Mutations in a minibinder against glycine cleavage system H protein

The starting design was a 64-residue helical minibinder: PGREDLSEEQLDFLASLSHDEFIQFMKQQMREMGKLGSGVRMIFARFSYVYGMYRIWLRLQRER

Its target was glycine cleavage system H protein: MLLPKELKYSAEHEWVKAEGTRARIGITDFAQSELGDIVFIELPEVGDEVTAGEAFGSIESVKTVSDLYSPVTGQVVEVNKELEDNLEWVNESPYEKGWMIVVEMSDPSELERLLSAEEYEAKYKKD

Modelled complex:
């Protein structure tokens, strides 16, 4: 299972990269593999508020639709606008080009409740 | 959409698409539908369309 060690992970399969007071967010390689080919995404706008555990957007594939849940609380300060023209980045590069939003965290302690790569793998690796 | 909702020309077009070509075609259609609005009803409309087209495309690959 491809899981960068420097990231934190939610039970809803979002990854978080802490960048000072900001959190960069996307979905895991596992999640994109389960979804299949992405055909549409709805993301918030810069300035929108997101709340830990609540949906910030949605992602759609040829076979299913899923909500995207924020792992942290704060205000959206960046959105990956290139994704709507490059949806394959979510499938091909989930941890690099496939990032979705950046949140200015109002409660950075929420990162302490997230899973390490090892903890995430232990929960979702089969067998 | 069901297969009966498509013309013979539309069916021939779909049948000609490789998997990657089909995905690109769906992305374009979803982008156009995204311009019509957002919310739960639009999510349902988009998914109903893409899933319907996907099922038709799969059947056409099996038949030809």
């Amino acid at each position: 299972m491809l899981l960068p060690k420097e990231l934190k992970y939610s039970a809803e399969h979002e990854w978080v990269k802490a960048e000072g007071t900001r959190a960069r967010i996307g979905i895991t390689d596992f999640a994109q593999s389960e979804l299949g080919d992405i055909v549409f995404i709805e993301l918030p706008e810069v300035g929108d508020e997101v709340t830990a555990g609540e949906a910030f957007g949605s992602i759609e594939s040829v076979k299913t639709v899923s909500d995207l849940y924020s792992p942290v609380t704060g205000q959206v300060v960046e959105v990956n606008k290139e994704l709507e023209d490059n949806l394959e980045w979510v499938n091909e590069s989930p941890y690099e080009k496939g990032w979705m939003i950046v949140v200015e965290m109002s409660d950075p302690s929420e990162l302490e409740r997230l899973l390490s790569a090892e903890e995430y793998e232990a929960k979702y690796k089969k067998d | 959409p069901g297969r009966e909702d498509l013309s013979e020309e539309q069916l021939d077009f779909l049948a000609s698409l490789s998997h990657d070509e089909f995905i690109q075609f769906m992305k374009q259609q979803m982008r156009e539908m995204g311009k019509l609005g957002s919310g739960v009803r639009m999510i349902f409309a988009r998914f109903s369309y893409v899933y319907g087209m996907y099922r038709i495309w799969l059947r056409l690959q099996r038949e030809r």

All structures and binding effects described here were inferred by computation, not observed in experiments.

The binder sat on the target through its second and third helices. On helix 2, H19 hydrogen-bonded to target D37, and I23 rested against the same residue. K27 lay on target V39 and L87 and formed a salt bridge with E88, while M30 covered target V39 and F40. R31 hydrogen-bonded to the backbone of target E84 and paired with D85.

On helix 3, I43 touched target V65, and R46 lay across target F40 with salt bridges to E42 and E60. F47 covered target K63, T64 and V65, while V50 and Y54 both met target V62. This design was the first reference, meaning the best design so far, from which each variant was made and against which it was compared. All mutations were in the binder.

1. F47Y/Y54L, when placed in the reference, shifted predicted binding sharply for the worse. The two original rings had covered the target stretch from V62 to V65, and the variant could not be positioned reliably. Either the added hydroxyl at 47 or the lost ring at 54 may have spoiled that fit.

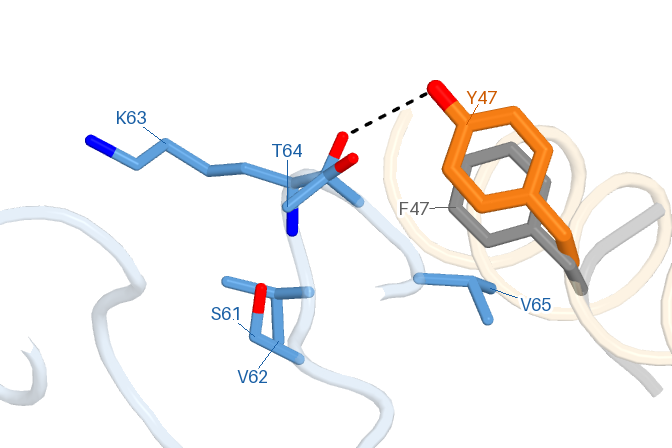
F47Y beside target S61 through V65, with the old side chain in gray, the new one in orange and target residues in blue. Each close-up shows one of several predicted models, with close polar atoms joined by dashes; a bond that most other predictions lack is treated as absent in the text.

2. Due to Y51Q, the modelled interaction was reinforced. The tyrosine on helix 3 had only grazed target V62 and K63, and the glutamine made no lasting contact, so no new interaction explained the gain. A bulky ring may simply have been awkward beside this target loop. The variant became the reference.

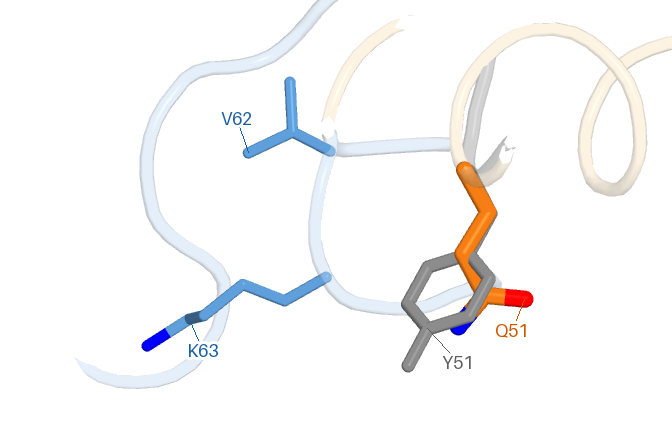
Y51Q with target V62 and K63.

3. Taken on its own, K27R appeared to favor binding in the prediction. Arginine kept the lysine's contacts with target V39 and L87 and its salt bridge to E88. It also lay against E88 and hydrogen-bonded to the backbone of target I38. Its longer reach and extra hydrogen-bond donors probably let it serve both an acid and a backbone carbonyl. K27R was carried forward with Y51Q.

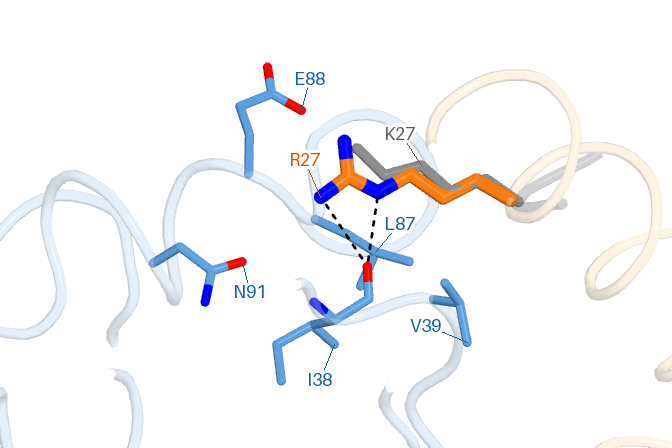
K27R among target I38, V39, L87, E88 and N91.

4. Introducing R46V into the reference moved predicted binding in a strongly unfavorable direction. The arginine had spanned target F40 and paired with E42 and E60, whereas the valine variant had no dependable binding mode. A short, uncharged side chain presumably could replace neither the reach nor the charge.

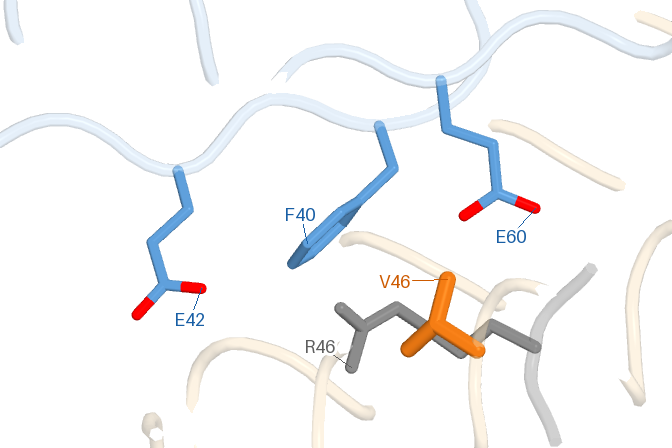
R46V with target F40, E42 and E60.

5. With R31V/Q51W, the computed interaction was severely undermined. Valine lost the arginine's hydrogen bond to the backbone of target E84 and found no stable partner. Tryptophan settled on target K63, which glutamine had only brushed, and binder H19 gained a hydrogen bond to target D37. These additions evidently did not compensate, though the cost could not be assigned to either mutation.

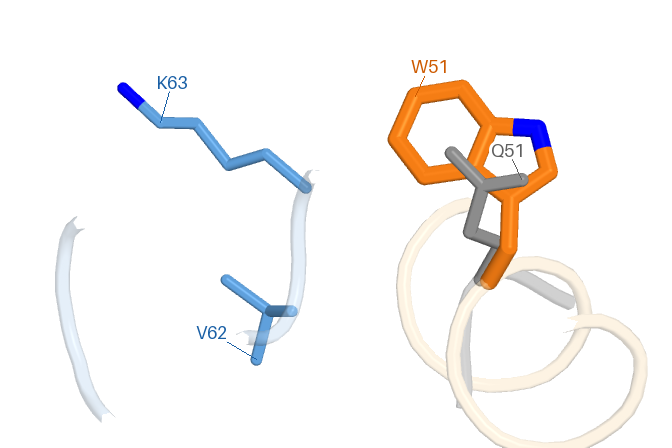
Q51W beside target V62 and K63.

6. Taken together, the mutations R27I/R46N were predicted to disfavor binding heavily. They removed the arginines that had paired with target E88 from helix 2 and with target E42 and E60 from helix 3, and no trustworthy complex emerged. Both helices had probably lost an anchor on this acidic surface.

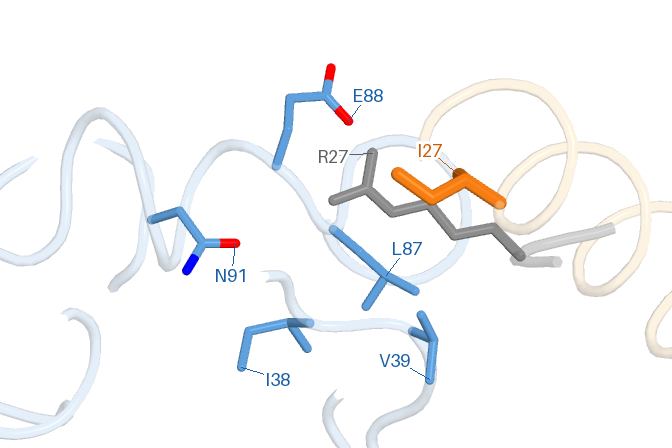
R27I among target I38, V39, L87, E88 and N91.

7. R27Y, when placed in the reference, caused a large unfavorable shift in predicted binding. The binder's position on the target became uncertain. Tyrosine could in principle cover target V39 and L87, but it could not form the salt bridge to E88, suggesting that bulk alone was insufficient here.

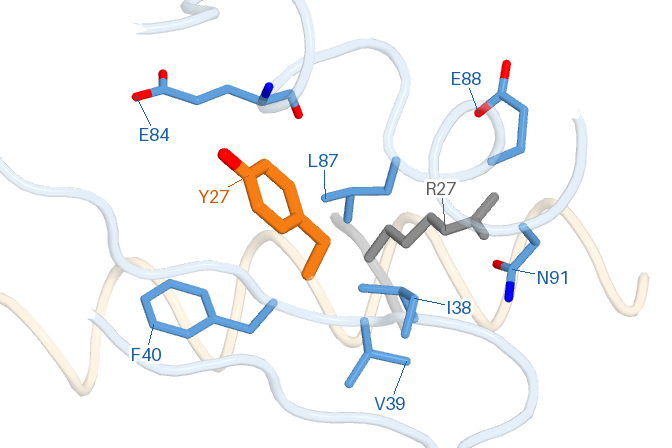
R27Y with target I38, V39, F40, E84, L87, E88 and N91.

8. Owing to M30A/Q51N, the modelled interaction was strengthened. Alanine kept the methionine's contact with target F40 but gave up V39, which binder V50 now reached. Asparagine hydrogen-bonded to the backbone of target V62, where glutamine had made only glancing contact. Binder H19 gained a hydrogen bond to target D37, while binder R46 lost its salt bridge to target E42. The shorter side chains may have let the helices seat better, but neither was tested alone. Both entered the reference alongside R27.

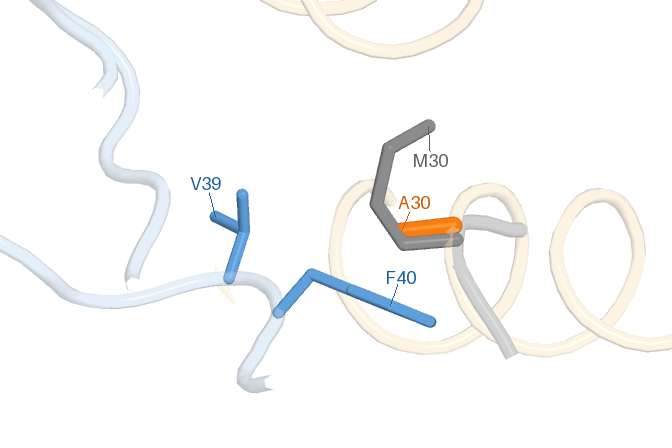
M30A beside target V39 and F40.

9. As a pair, F22I/R27G appeared to disfavor binding strongly in the prediction. Binder F22 had scarcely reached target V62, whereas R27 had engaged target I38, V39, L87 and E88. The variant gave no reliable arrangement. Losing the arginine to glycine, a poor helix former, was the likelier cause, although F22I was not isolated.

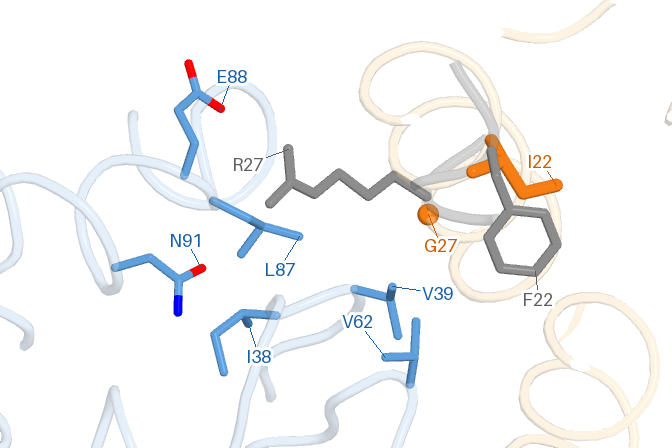
R27G and F22I with target I38, V39, V62, L87, E88 and N91.

10. F47H, when placed in the reference, left predicted binding about where it was. Histidine covered target K63, T64 and V65 as phenylalanine had, so a smaller, more polar ring seemed adequate for this patch. The reference kept F47.

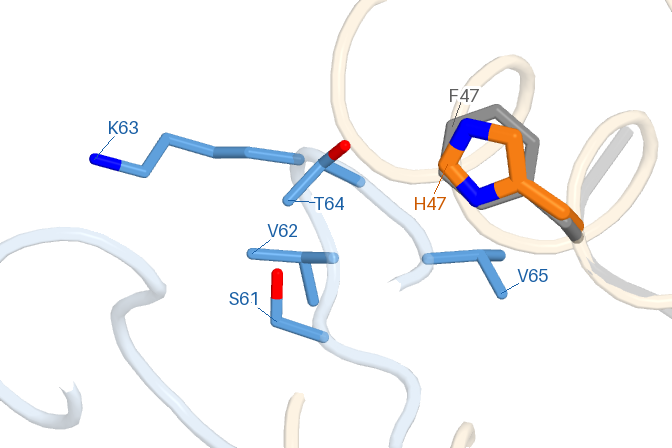
F47H beside target S61 through V65.

11. Due to F47Y/Y54L, now applied to the updated reference, the computed interaction was again badly undermined. The original rings had still covered target V62 through V65, and the variant again lacked a credible placement. The mutations adopted since variant 1 had not made this pair tolerable.

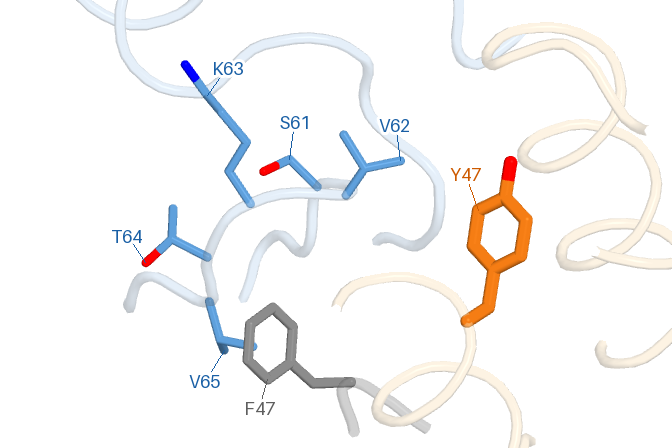
F47Y, with the variant laid onto the earlier design's pose, beside target S61 through V65.

12. Taken on its own, I43H was predicted to disfavor binding greatly. Isoleucine had made a nonpolar contact with target V65; histidine instead lay against target E42 and hydrogen-bonded to it. That polar bond, which has to compete with water, was probably a poor exchange for hydrophobic packing.

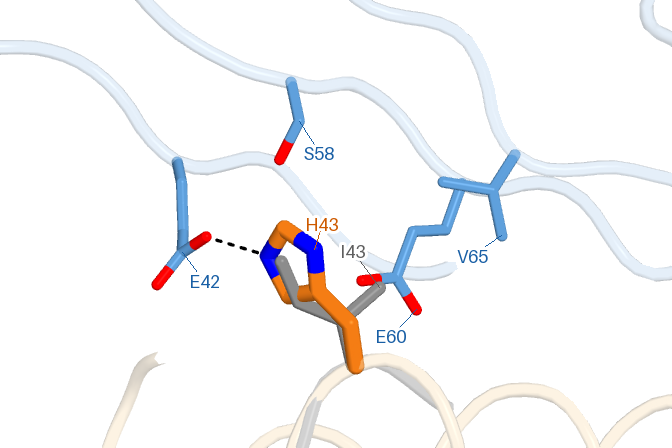
I43H with target E42, S58, E60 and V65.

13. Putting I23E/R31V into the reference shifted predicted binding steeply downward. No convincing complex was obtained. I23E put an acid where isoleucine had touched target D37, and R31V removed the side chain that had bonded to target E84 and D85. Charge repulsion and lost attraction could both have contributed.

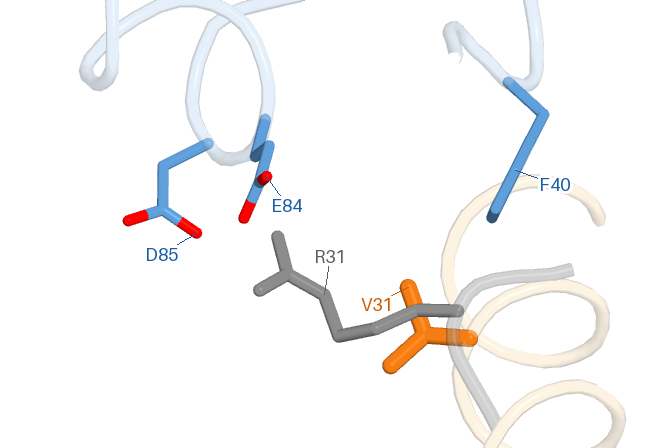
R31V, with the variant laid onto the earlier design's pose, near target F40, E84 and D85.

14. With R27E/R31E, the modelled interaction was drastically weakened. The arginines had formed salt bridges with target E88 and D85, respectively, and the variant had no well-defined seat. Reversing both charges probably made helix 2 repel this acidic part of the target.

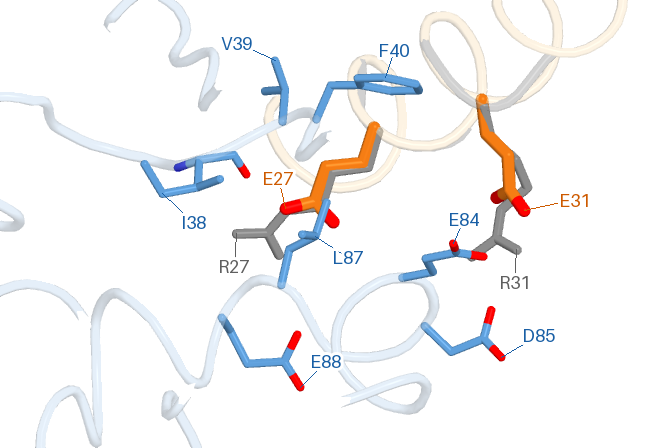
R27E and R31E, with the variant laid onto the earlier design's pose, near target I38, V39, F40, E84, D85, L87 and E88.

15. By itself, R46M appeared to disfavor binding in the prediction. Methionine still lay on target F40 and touched E60, but the salt bridge was gone. Binder I43 gained contact with target F40, and binder F47 gained packing and a backbone hydrogen bond with target E60. The loss was milder than that of R46V in an earlier reference, suggesting that a long side chain did part of the arginine's work and charge did the rest.

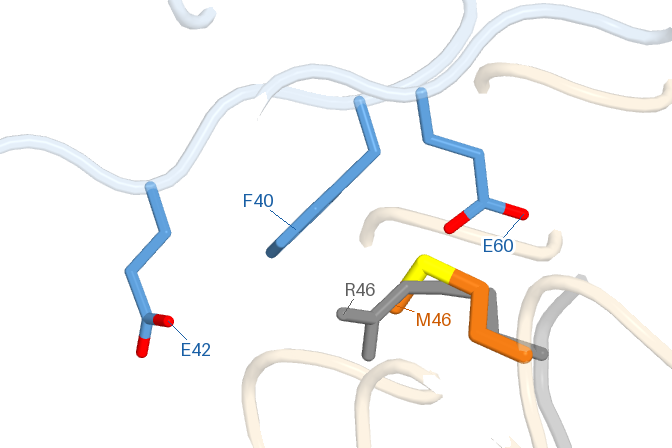
R46M with target F40, E42 and E60.

16. F47D, when placed in the reference, shifted predicted binding far in the unfavorable direction. Aspartate held none of the ring's contacts with target K63, T64 and V65. Binder I43 also left target V65, and binder R46 left target F40 and E60. Binder R41 took over those last two partners, and binder V50 met target E60. The ring therefore seemed to help keep helix 3 in register.

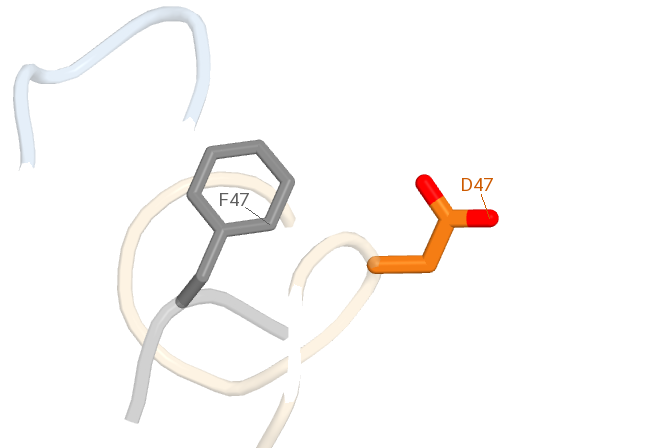
F47D, with the old binder laid onto the new pose and no target residue close enough to be drawn.

17. Due to G34M, the computed interaction was deeply undermined. Glycine on helix 2 had hardly met target F40. Methionine pressed against it, but binder R31 lost both its hydrogen bond to the backbone of target E84 and its salt bridge with D85. The added bulk may have propped this end of the helix away from the target.

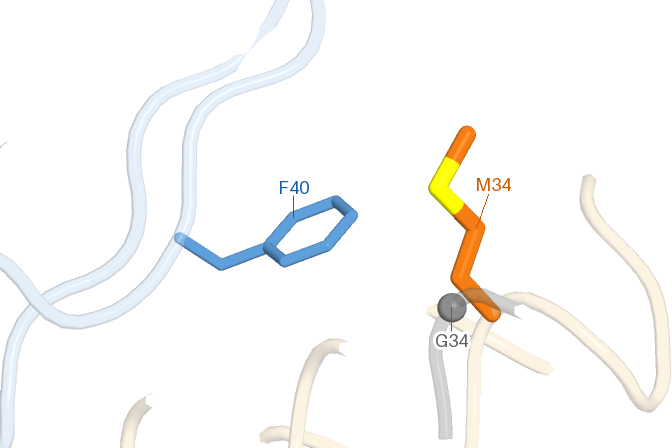
G34M beside target F40.

18. Taken together, the mutations H19R/S38R appeared roughly binding-neutral in the prediction. At 19, a salt bridge replaced the hydrogen bond to target D37. At 38, in a binder loop, arginine paired with target E42, which serine had only skimmed. The cost of desolvating and ordering these flexible side chains may have offset the attraction. Neither was carried forward.

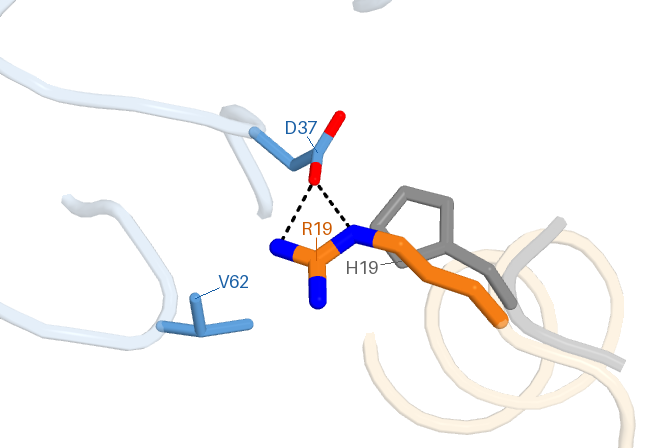
H19R with target D37 and V62.

19. G34I, when placed in the reference, shifted predicted binding sharply for the worse. Isoleucine made fuller contact with target F40 than glycine had, but binder R31 lost its salt bridge to target D85. As with methionine, a large side chain here seemed to come at the expense of the nearby arginine.

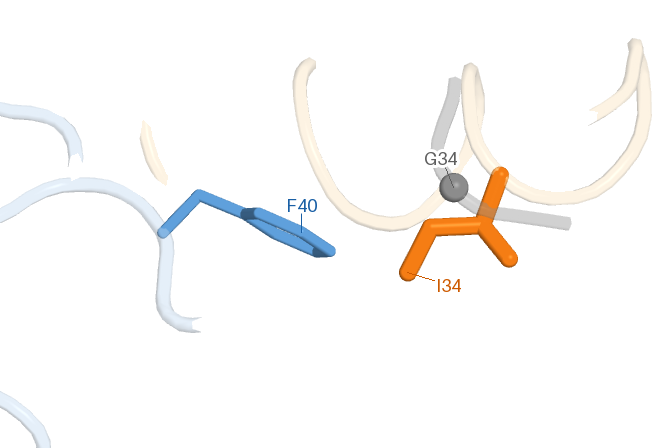
G34I beside target F40.

The best design overall was variant 8, which carried K27R/M30A/Y51N relative to the start: PGREDLSEEQLDFLASLSHDEFIQFMRQQAREMGKLGSGVRMIFARFSYVNGMYRIWLRLQRER

It was predicted to bind far better than the starting design, and its interface was modelled with confidence.

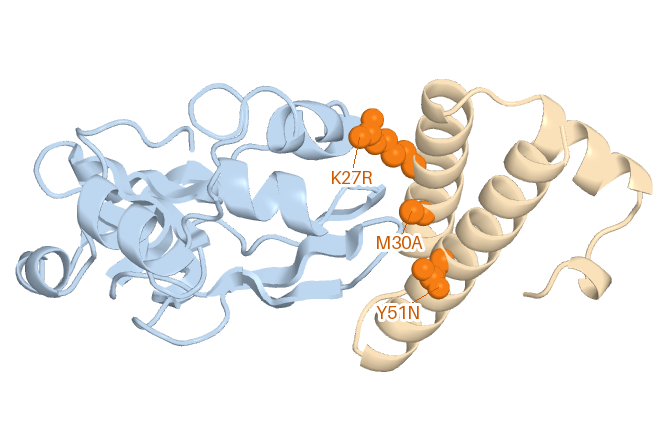
The whole final complex, with the target in pale blue, the binder in pale orange and side chains that differ from the start as orange spheres.

For this target, the predictions favored long, positively charged side chains that crossed nonpolar surface to reach acids. Binder R27 did so over target V39 and L87 to E88, while also bonding to the I38 backbone, and binder R46 did so over target F40 to E60. Binder R31 held target E84 and D85 and also seemed important, although it was never mutated alone. Extra arginines at binder positions 19 and 38 brought no clear benefit as a pair.

Along target V62 to V65, the predictions favored a hydrophobic residue at binder position 43 and a ring, phenylalanine or histidine, at 47, with binder V50 and Y54 retained against target V62. Near target F40 they favored small binder residues: glycine at 34, and alanine at 30 when accompanied by a backbone-bonding asparagine at 51. They argued against removing or reversing the interface arginines' charges, adding bulk at 34, placing histidine at 43 or aspartate at 47, and combining F47Y with Y54L.